# Reading the interface of a FolD minibinder

The starting design is a helical minibinder of 70 residues, modelled against the bifunctional protein FolD from Thermosipho africanus.

Target sequence: MLIDVKPLYSEIKNLIMDRMSKLKKVPKLVAVTYKPDPSTISYLKSQEKAAKRFGLDYEIFEASNSIEVLEKLRKLSEDKSVNGIFVTHPLPELDEMLVFENLSPEKDIEGRHPYNLGMLMYGNEFFAPCTAEAVVKILENVTEITGKNVVIIGRSTTVGKPLATMLLRRDRSATVTVCHTKTRNLPEITRNADIIVAAAGKARLVTKEMVKSDSIVIDVGINVVDGKIVGDVKEDVSEIAKVTPVPGGVGRITTALLMEHVVKSAEKMNF

Starting binder: SIVDVLESLIENSDSDSLVAAASELLEVYENTGSPEEVLEEAQEIFDSVEDEDTEDEIQALIQILFQAMQ

In silico complex, binder last:
């Protein structure tokens, strides 16, 4: 069966709108990009439409060169009228660590700054990575996490690694196994899981034979195969397990949490 | 190809909105021969839609079309 995230999305949206109603100024998100391809432009337009739906101010800044990216990030980090900064990745011609040196962790609403990632170990980050946080929110909405055997397939700095850390917090207390392309006998590991998070970026990686009945499967993947959008989980897995849809699953919650992070920054800045 | 993507969506999708969008985009390509104009029209369709489920579908279509241009 498919997990319907719409009730959770509506709950998050309603809480955001309530928090917005207590602010005296409209929160502002600035997206910074350089040499964006059409896919990046489309993503930013989607983010703009979502920001407007939540009542946020939104600006796209397209830099003319890589030095201008860094200058803009420093200015936006210091600008009292800006609550969140989103940087498209990858940026051509720029080292990512140099980007982060010019970005305030308190305005890193995507949660990618090394400061925020490091502070996850202490449960004291300004912002967790939005996709990892979306997985946690979905899991908390559909199951008890404490003591569950969670298998995460994928070890990125934006999903697998931060998610593992977030699930190990004392208030969640999952048993976490992180898997990857070098993992031996992956189907045996996943067949013993109560929860599987598929975040490998490999179409239809997780099959029926790899899951036990009535497990929960969170599909983080977005892939294109033969002109179709598919996740990392094969479609027929939903016949025996509870699976988030692709599209309209994790990504819907990720977008809402990005907007929540902007509001949280605005609250902290006394907007 | 863009044609292969759009024809596959028209034939195989259960979404009336996605089929309608793919059909319109296929017509744009047939009239212009321009993948770039197809992407521009897809973005216009996305901008005009108010339903969030349809937005997700059109966003996914744009990603598919971009990949087909590579």
């Amino acid at each position: 069966m498919l997990i319907d995230v719409k009730p959770l999305y509506s709950e998050i949206k309603n809480l955001i709108m309530d928090r917005m109603s207590k602010l005296k100024k409209v929160p502002k998100l600035v997206a910074v990009t350089y040499k964006p391809d059409p896919s990046t432009i489309s993503y930013l337009k989607s983010q703009e439409k979502a920001a407007k739906r939540f009542g946020l101010d939104y600006e796209i800044f397209e830099a003319s060169n890589s030095i201008e990216v860094l200058e803009k990030l420093r200015k936006l980090s210091e600008d009292k009228s800006v609550n969140g900064i989103f940087v498209t990745h990858p940026l051509p011609e720029l080292d990512e660590m140099l980007v982060f040196e010019n970005l305030s962790p308190e305005k890193d609403i995507e949660g990618r700054h090394p400061y925020n990632l490091g502070m996850l170990m202490y449960g004291n980050e300004f912002f967790a990575p939005c996709t990892a946080e979306a997985v946690v929110k979905i899991l908390e909405n559909v199951t008890e996490i404490t003591g569950k055997n969670v298998v995460i397939i994928g070890r990125s700095t934006t999903v697998g690694k931060p998610l593992a850390t977030m699930l190990l917090r004392r208030d969640r207390s999952a048993t976490v196994t992180v898997c990857h392309t070098k993992t031996r006998n992956l189907p045996e590991i996943t067949r013993n899981a109560d929860i599987i998070v598929a975040a490998a970026g490999k179409a239809r990686l997780v099959t029926k034979e790899m899951v036990k009945s009535d497990s929960i499967v969170i599909d983080v993947g977005i892939n294109v195969v033969d002109g179709k959008i598919v996740g990392d989980v094969k479609e027929d897995v939903s016949e025996i397990a509870k699976v988030t849809p692709v599209p309209g699953g994790v990504g819907r919650i990720t977008t809402a949490l990005l907007m929540e992070h902007v509001v949280k920054s605005a609250e902290k800045m006394n907007f | 190809s863009i044609v292969d993507v759009l024809e596959s969506l028209i034939e195989n999708s259960d979404s009336d909105s996605l089929v309608a969008a793919a059909s319109e985009l296929l017509e744009v390509y047939e009239n212009t021969g321009s993948p770039e104009e197809v992407l521009e029209e897809a973005q216009e369709i996305f901008d005009s839609v108010e339903d969030e489920d349809t937005e997700d579908e059109i966003q996914a279509l744009i990603q598919i079309l971009f990949q087909a241009m590579q």

All structures here are computed, and every effect on binding is a prediction from them rather than a measurement.

The binder sits on the target through its third and fourth helices. Its Phe46 lies against target Ser46 and Lys49, while its Glu52, Asp53, Glu55 and Asp56 face a basic patch that includes target Lys6, Lys49, Arg53 and Arg252. Further along helix 4, binder Ala60 and Ile64 meet target Ile229, and binder Phe66 covers target Asp37, Pro38 and Ser39.

Each variant is built on the current lead, the best design so far, and compared with it. Edited residues are always the binder's, and the residues they touch are the target's.

## Helix 4, from the basic patch to target Ile229

Binder Glu52 hydrogen-bonds to Tyr9, forms a salt bridge with Arg53 and reaches Arg252 through a backbone hydrogen bond. Gln63 only grazes Ser39 and Ile222. What follows from Glu52 to Gln with Gln63 to Leu?

Result: The variant outperforms the start in silico and becomes the current lead. Gln52 keeps the Tyr9 bond but loses the salt bridge and the Arg252 bond, while Leu63 settles against Ser39 and Ile229. The new nonpolar contact may outweigh those losses, though the edits are not separated here.

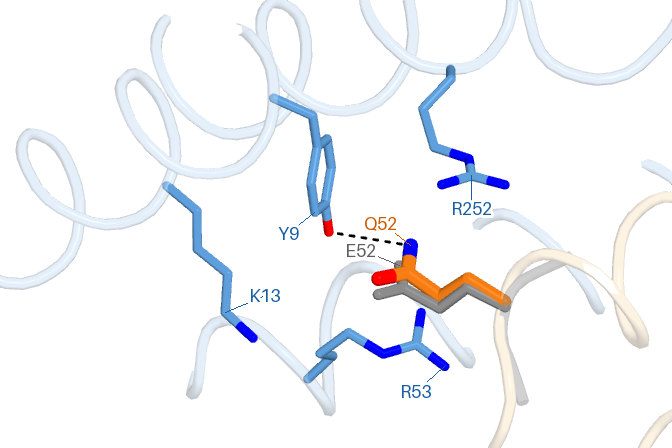
Glu52 to Gln near target Tyr9, Lys13, Arg53 and Arg252, with the old side chain gray, the new one orange and target residues blue. The close-ups each come from a single predicted structure, whose polar contacts are dashed; the text counts only contacts that most of the models share.

Binder Val3 has no consistent target contact, Asp47 makes a backbone hydrogen bond to Lys49, and Ile64 rests on Gly227, Lys228 and Ile229. How do Val3 to Glu, Asp47 to Leu and Ile64 to Glu fare together?

Result: The predicted loss is large, and the binder can no longer be placed reliably. A charge on the nonpolar contact at position 64 is one possible cause among the edits.

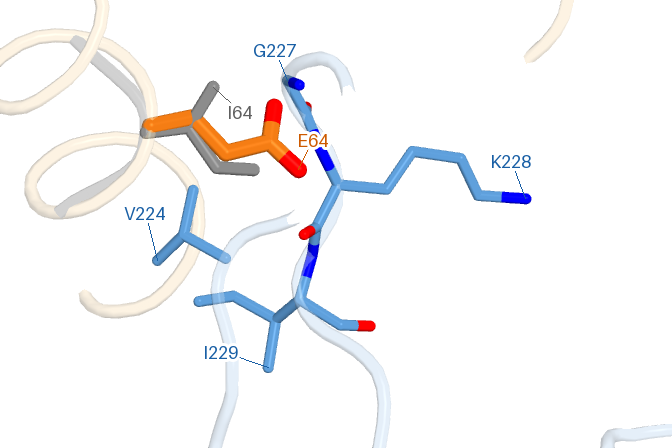
Ile64 to Glu, laid onto the earlier design's pose, with target Val224, Gly227, Lys228 and Ile229.

Binder Gln52 touches Tyr9 and Arg53, and Gln59 brushes Ser42, Tyr43 and Ser46. What comes of Gln52 to Glu with Gln59 to Met?

Result: The calculation disfavors the pair. Glu52 gains salt bridges to Lys13 and Arg53, Met59 meets Ser42, and binder Gln43 hydrogen-bonds to Ser42, while Leu63 leaves Ser39. These contacts do not readily explain the outcome.

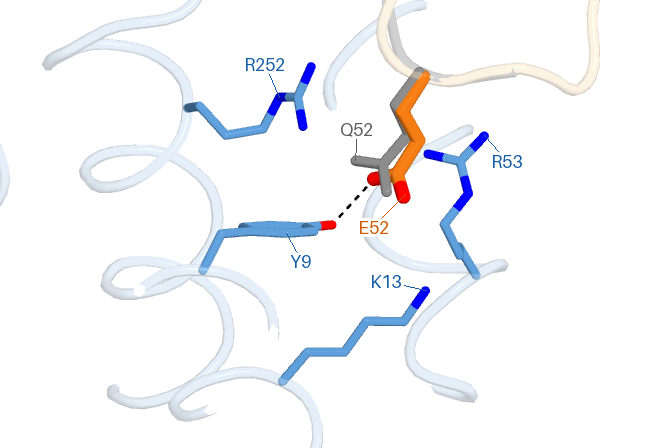
Gln52 to Glu, with target Tyr9, Lys13, Arg53 and Arg252.

Binder Asp56 lies against Pro247 and pairs with Arg252. What does Asp56 to Ile do?

Result: The prediction is essentially unchanged, so the current lead stays. Ile56 covers Pro247 and Gly248, binder Gln52 picks up a hydrogen bond to Arg252, and binder Phe46 reaches Lys45. These additions seem to balance the lost salt bridge.

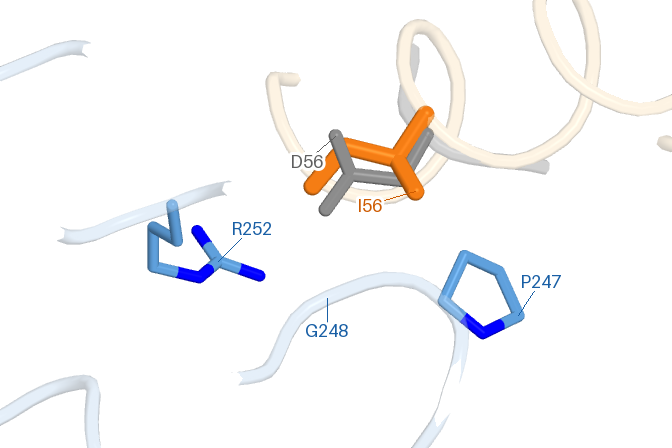
Asp56 to Ile, with target Pro247, Gly248 and Arg252.

Binder Asp47 has its backbone bond to Lys49, Ala60 touches Ile229, and Ile64 spans Gly227 to Ile229. What is the effect of Asp47 to Glu, Ala60 to Ser and Ile64 to Met?

Result: This variant underperforms in silico. Met64 extends to Val224 and Ser60 still meets Ile229, but Glu47 loses the backbone bond and Leu63 slips off Ser39. The missing bond or a hydroxyl against a nonpolar side chain could be the cost.

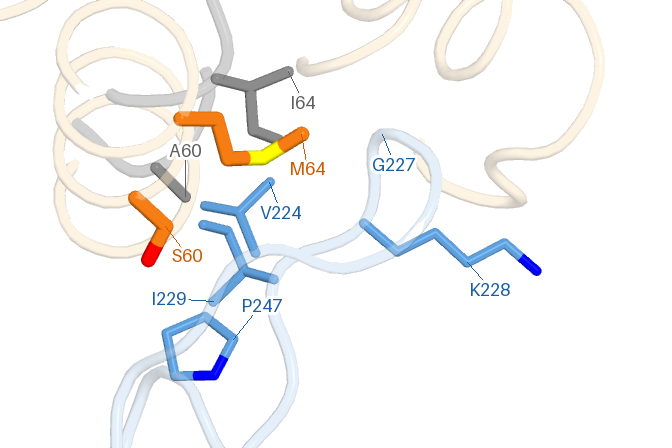
Ile64 to Met and Ala60 to Ser, with target Val224, Gly227, Lys228, Ile229 and Pro247.

## Along target Ser42, Tyr43 and Lys49

Binder Gln59 only skims Ser42, Tyr43 and Ser46. How does Gln59 to Tyr compare?

Result: The calculation finds little difference, and the edit is set aside. The ring lies across those same residues and binder Gln43 bonds to Ser42, but Leu63 loses Ser39. Fuller contact alone does not appear to be enough.

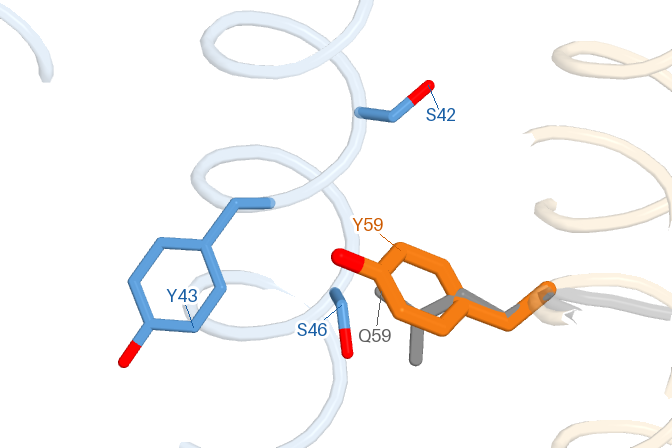
Gln59 to Tyr, with target Ser42, Tyr43 and Ser46.

Binder Glu55 forms salt bridges with Lys49 and Arg53, Asp56 meets Pro247 and Arg252, and Leu63 touches Ser39 and Ile229. What happens with Glu55 to Asp, Asp56 to Leu and Leu63 to Ser?

Result: The set is computed to be strongly unfavorable, with no dependable binding arrangement. A shorter acid may miss its partners, and serine offers Ile229 little nonpolar surface, but no single edit can be blamed.

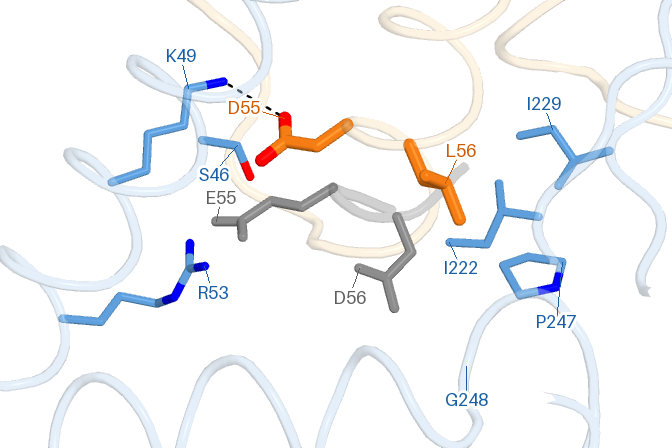
Glu55 to Asp and Asp56 to Leu, with target Ser46, Lys49, Arg53, Ile222, Ile229, Pro247 and Gly248.

Binder Gln52 contacts Tyr9 and Arg53, Gln59 is loosely placed by Ser42, Tyr43 and Ser46, and Gln67 touches Val224. What about Gln52 to Glu, Gln59 to Tyr and Gln67 to Ala?

Result: The calculation favors this combination, and the whole set is carried forward. Glu52 pairs with Lys13 and Arg53, Tyr59 covers the serines and Tyr43, and Ala67 still reaches Val224. Binder Gln43 again bonds to Ser42 as Leu63 leaves Ser39. Since Tyr59 alone is neutral, the benefit probably needs at least one of the other edits.

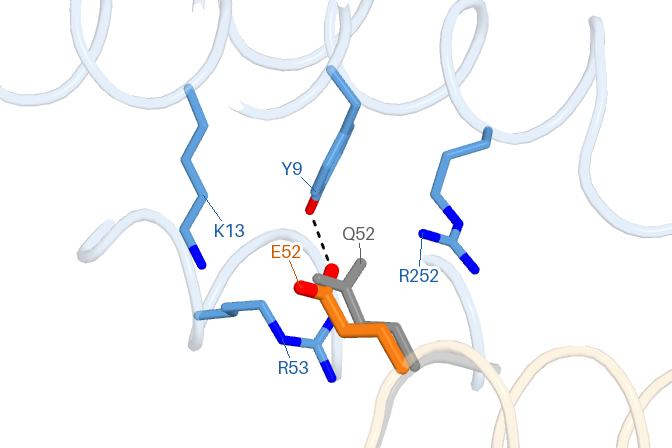
Gln52 to Glu, with target Tyr9, Lys13, Arg53 and Arg252.

## Around target Ile229 and Pro38

Binder Leu63 now touches just Ile229. What does Leu63 to Trp bring?

Result: A predicted loss follows. Trp63 finds no partner beyond Ile229, so its extra bulk may be awkward to accommodate.

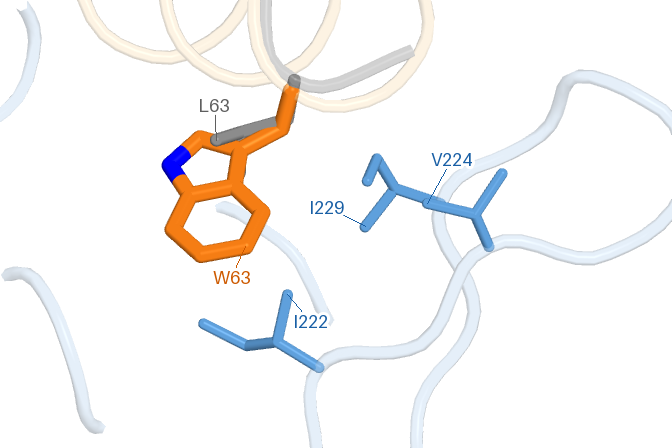
Leu63 to Trp, with target Ile222, Val224 and Ile229.

Binder Glu41 has no lasting target contact, Gln43 bonds to Ser42 and lies against Lys45, and Ile64 covers Gly227 to Ile229. How do Glu41 to Arg, Gln43 to Thr and Ile64 to Gln perform?

Result: The variant underperforms badly in silico, and its position on the target is uncertain. As with Glu64, a polar side chain replaces isoleucine, which suggests a need for nonpolar character here, although other edits accompany both.

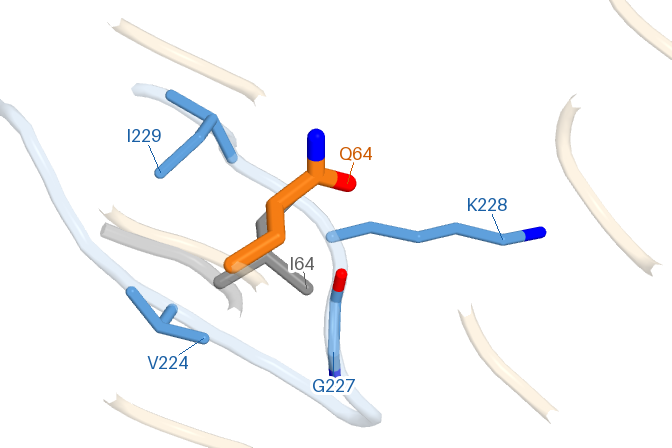
Ile64 to Gln, with target Val224, Gly227, Lys228 and Ile229.

With binder Ile64 against Gly227, Lys228 and Ile229, what does Ile64 to Val do on its own?

Result: It is about level in the calculation, and Ile64 stays. Valine keeps the same partners, so a smaller branched side chain seems sufficient.

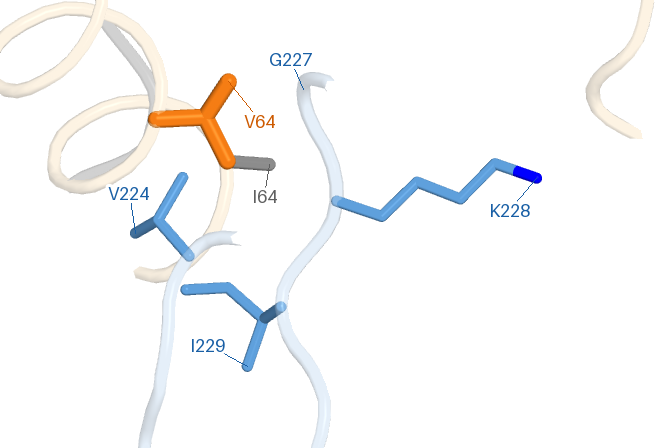
Ile64 to Val, with target Val224, Gly227, Lys228 and Ile229.

Binder Phe66 rests on Pro38 and Ser39. What is the effect of Phe66 to Ile?

Result: The edit is computed to be favorable and joins the current lead. Ile66 touches the same residues, and binder Gln43 loses its Ser42 bond. The contacts do not explain the outcome, though a more compact side chain may fit better.

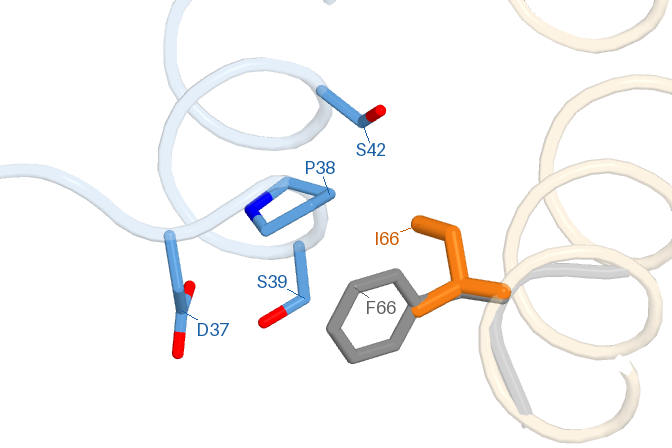
Phe66 to Ile, with target Asp37, Pro38, Ser39 and Ser42.

## The basic patch and its neighbors

In the current lead, binder Asp56 pairs with Arg252 but no longer lies against Pro247. What does Asp56 to Ile do in this setting?

Result: It gives a predicted gain and is kept. Ile56 exchanges the salt bridge for contact with Pro247 and Gly248. The same edit is neutral where aspartate already touches Pro247, so isoleucine may have more to add here.

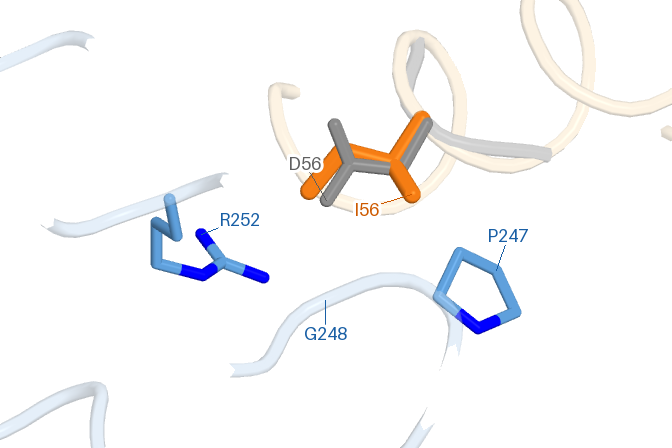
Asp56 to Ile, with target Pro247, Gly248 and Arg252.

Binder Glu52 bonds to Tyr9, lies against Tyr9 and Arg53, and pairs with Lys13 and Arg53. How does Glu52 to Asp fare?

Result: The calculation disfavors it. Only the Arg53 salt bridge survives, probably because aspartate is too short to reach the other partners.

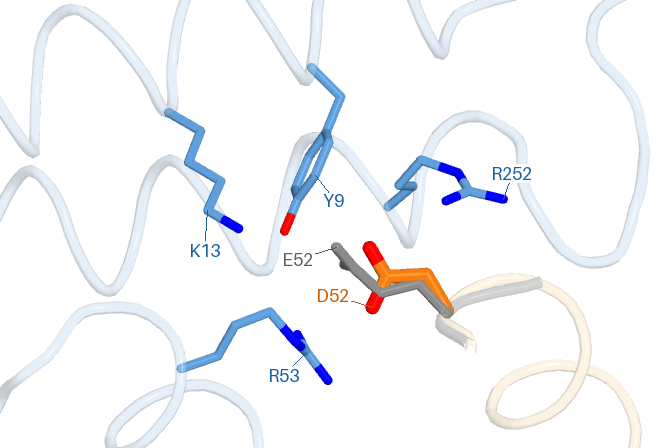
Glu52 to Asp, with target Tyr9, Lys13, Arg53 and Arg252.

Binder Phe46 touches Ser46 and Lys49, with a backbone bond to the latter, and Leu63 meets Ile229. What follows from Phe46 to Trp with Leu63 to Met?

Result: The pair is computed to be unfavorable. Trp46 adds Lys45 and Met63 adds Ile222, but binder Ile66 loses Ser39, and binder Tyr59 trades its packing against Tyr43 for a hydrogen bond to that residue's backbone. The new side chains may be displacing their neighbors.

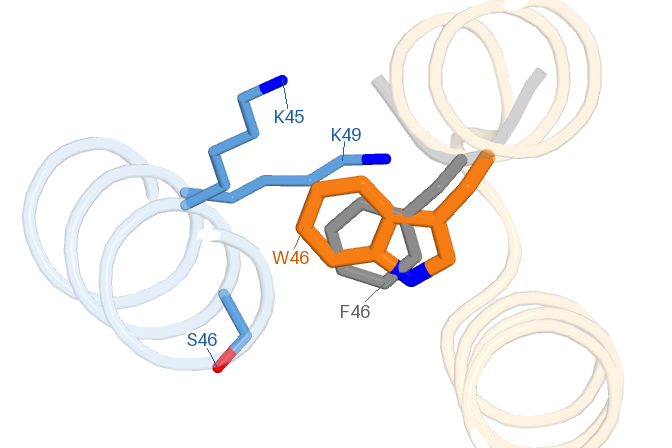
Phe46 to Trp, with target Lys45, Ser46 and Lys49.

Binder Glu52 still engages Tyr9, Lys13 and Arg53. What does Glu52 to Gln do alone?

Result: It underperforms the current lead in silico. Gln52 keeps Tyr9 and bonds to Arg252 but loses its salt bridges, so charge appears to matter as well as length. This suggests that Leu63 drives the first variant's predicted gain, though the surrounding sequence differs.

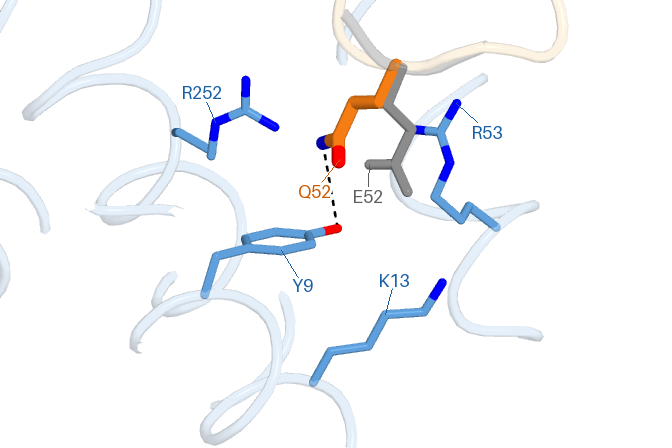
Glu52 to Gln, with target Tyr9, Lys13, Arg53 and Arg252.

## What FolD wants from a binder

The best design carries Ile56, Tyr59, Leu63, Ile66 and Ala67, with the original Glu52 restored. It far outperforms the start in silico, and its interface is predicted with confidence.

Final binder: SIVDVLESLIENSDSDSLVAAASELLEVYENTGSPEEVLEEAQEIFDSVEDEDTEIEIYALILILIAAMQ

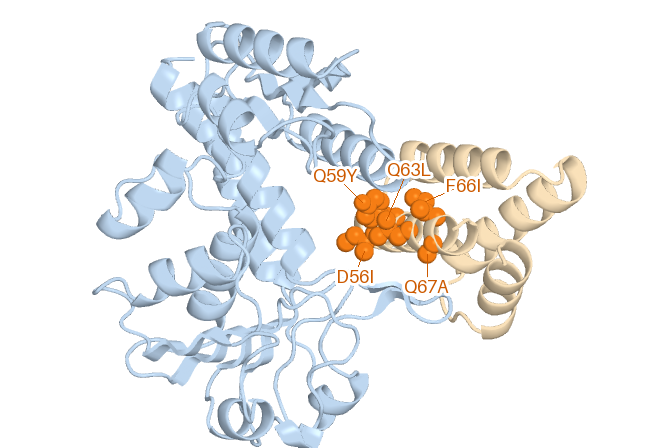
The final complex, with the target pale blue, the binder pale orange and side chains that differ from the start as orange spheres.

At the basic patch, the predictions favor glutamate at binder position 52, long enough to reach target Tyr9 and charged to pair with Lys13 and Arg53. Binder Asp53 and Glu55 supply further salt bridges, and binder Phe46, Asp47 and Val49 hold target Lys49 through backbone hydrogen bonds, though none of these is tested alone.

Along the rest of helix 4, the predictions favor moderately sized nonpolar side chains: Ile56 on target Pro247 and Gly248, Leu63 and Ile64 or Val64 at target Ile229, and Ile66 on target Pro38 and Ser39. Binder Ala60 also meets Ile229, while Tyr59, across target Ser42, Tyr43 and Ser46, and Ala67, at target Val224, are favored only as part of a combination.

The calculations argue against shortening or neutralizing binder Glu52 and against tryptophan at position 63. Less certainly, since the evidence comes from combined edits, they also argue against polar side chains at binder positions 60, 63 and 64.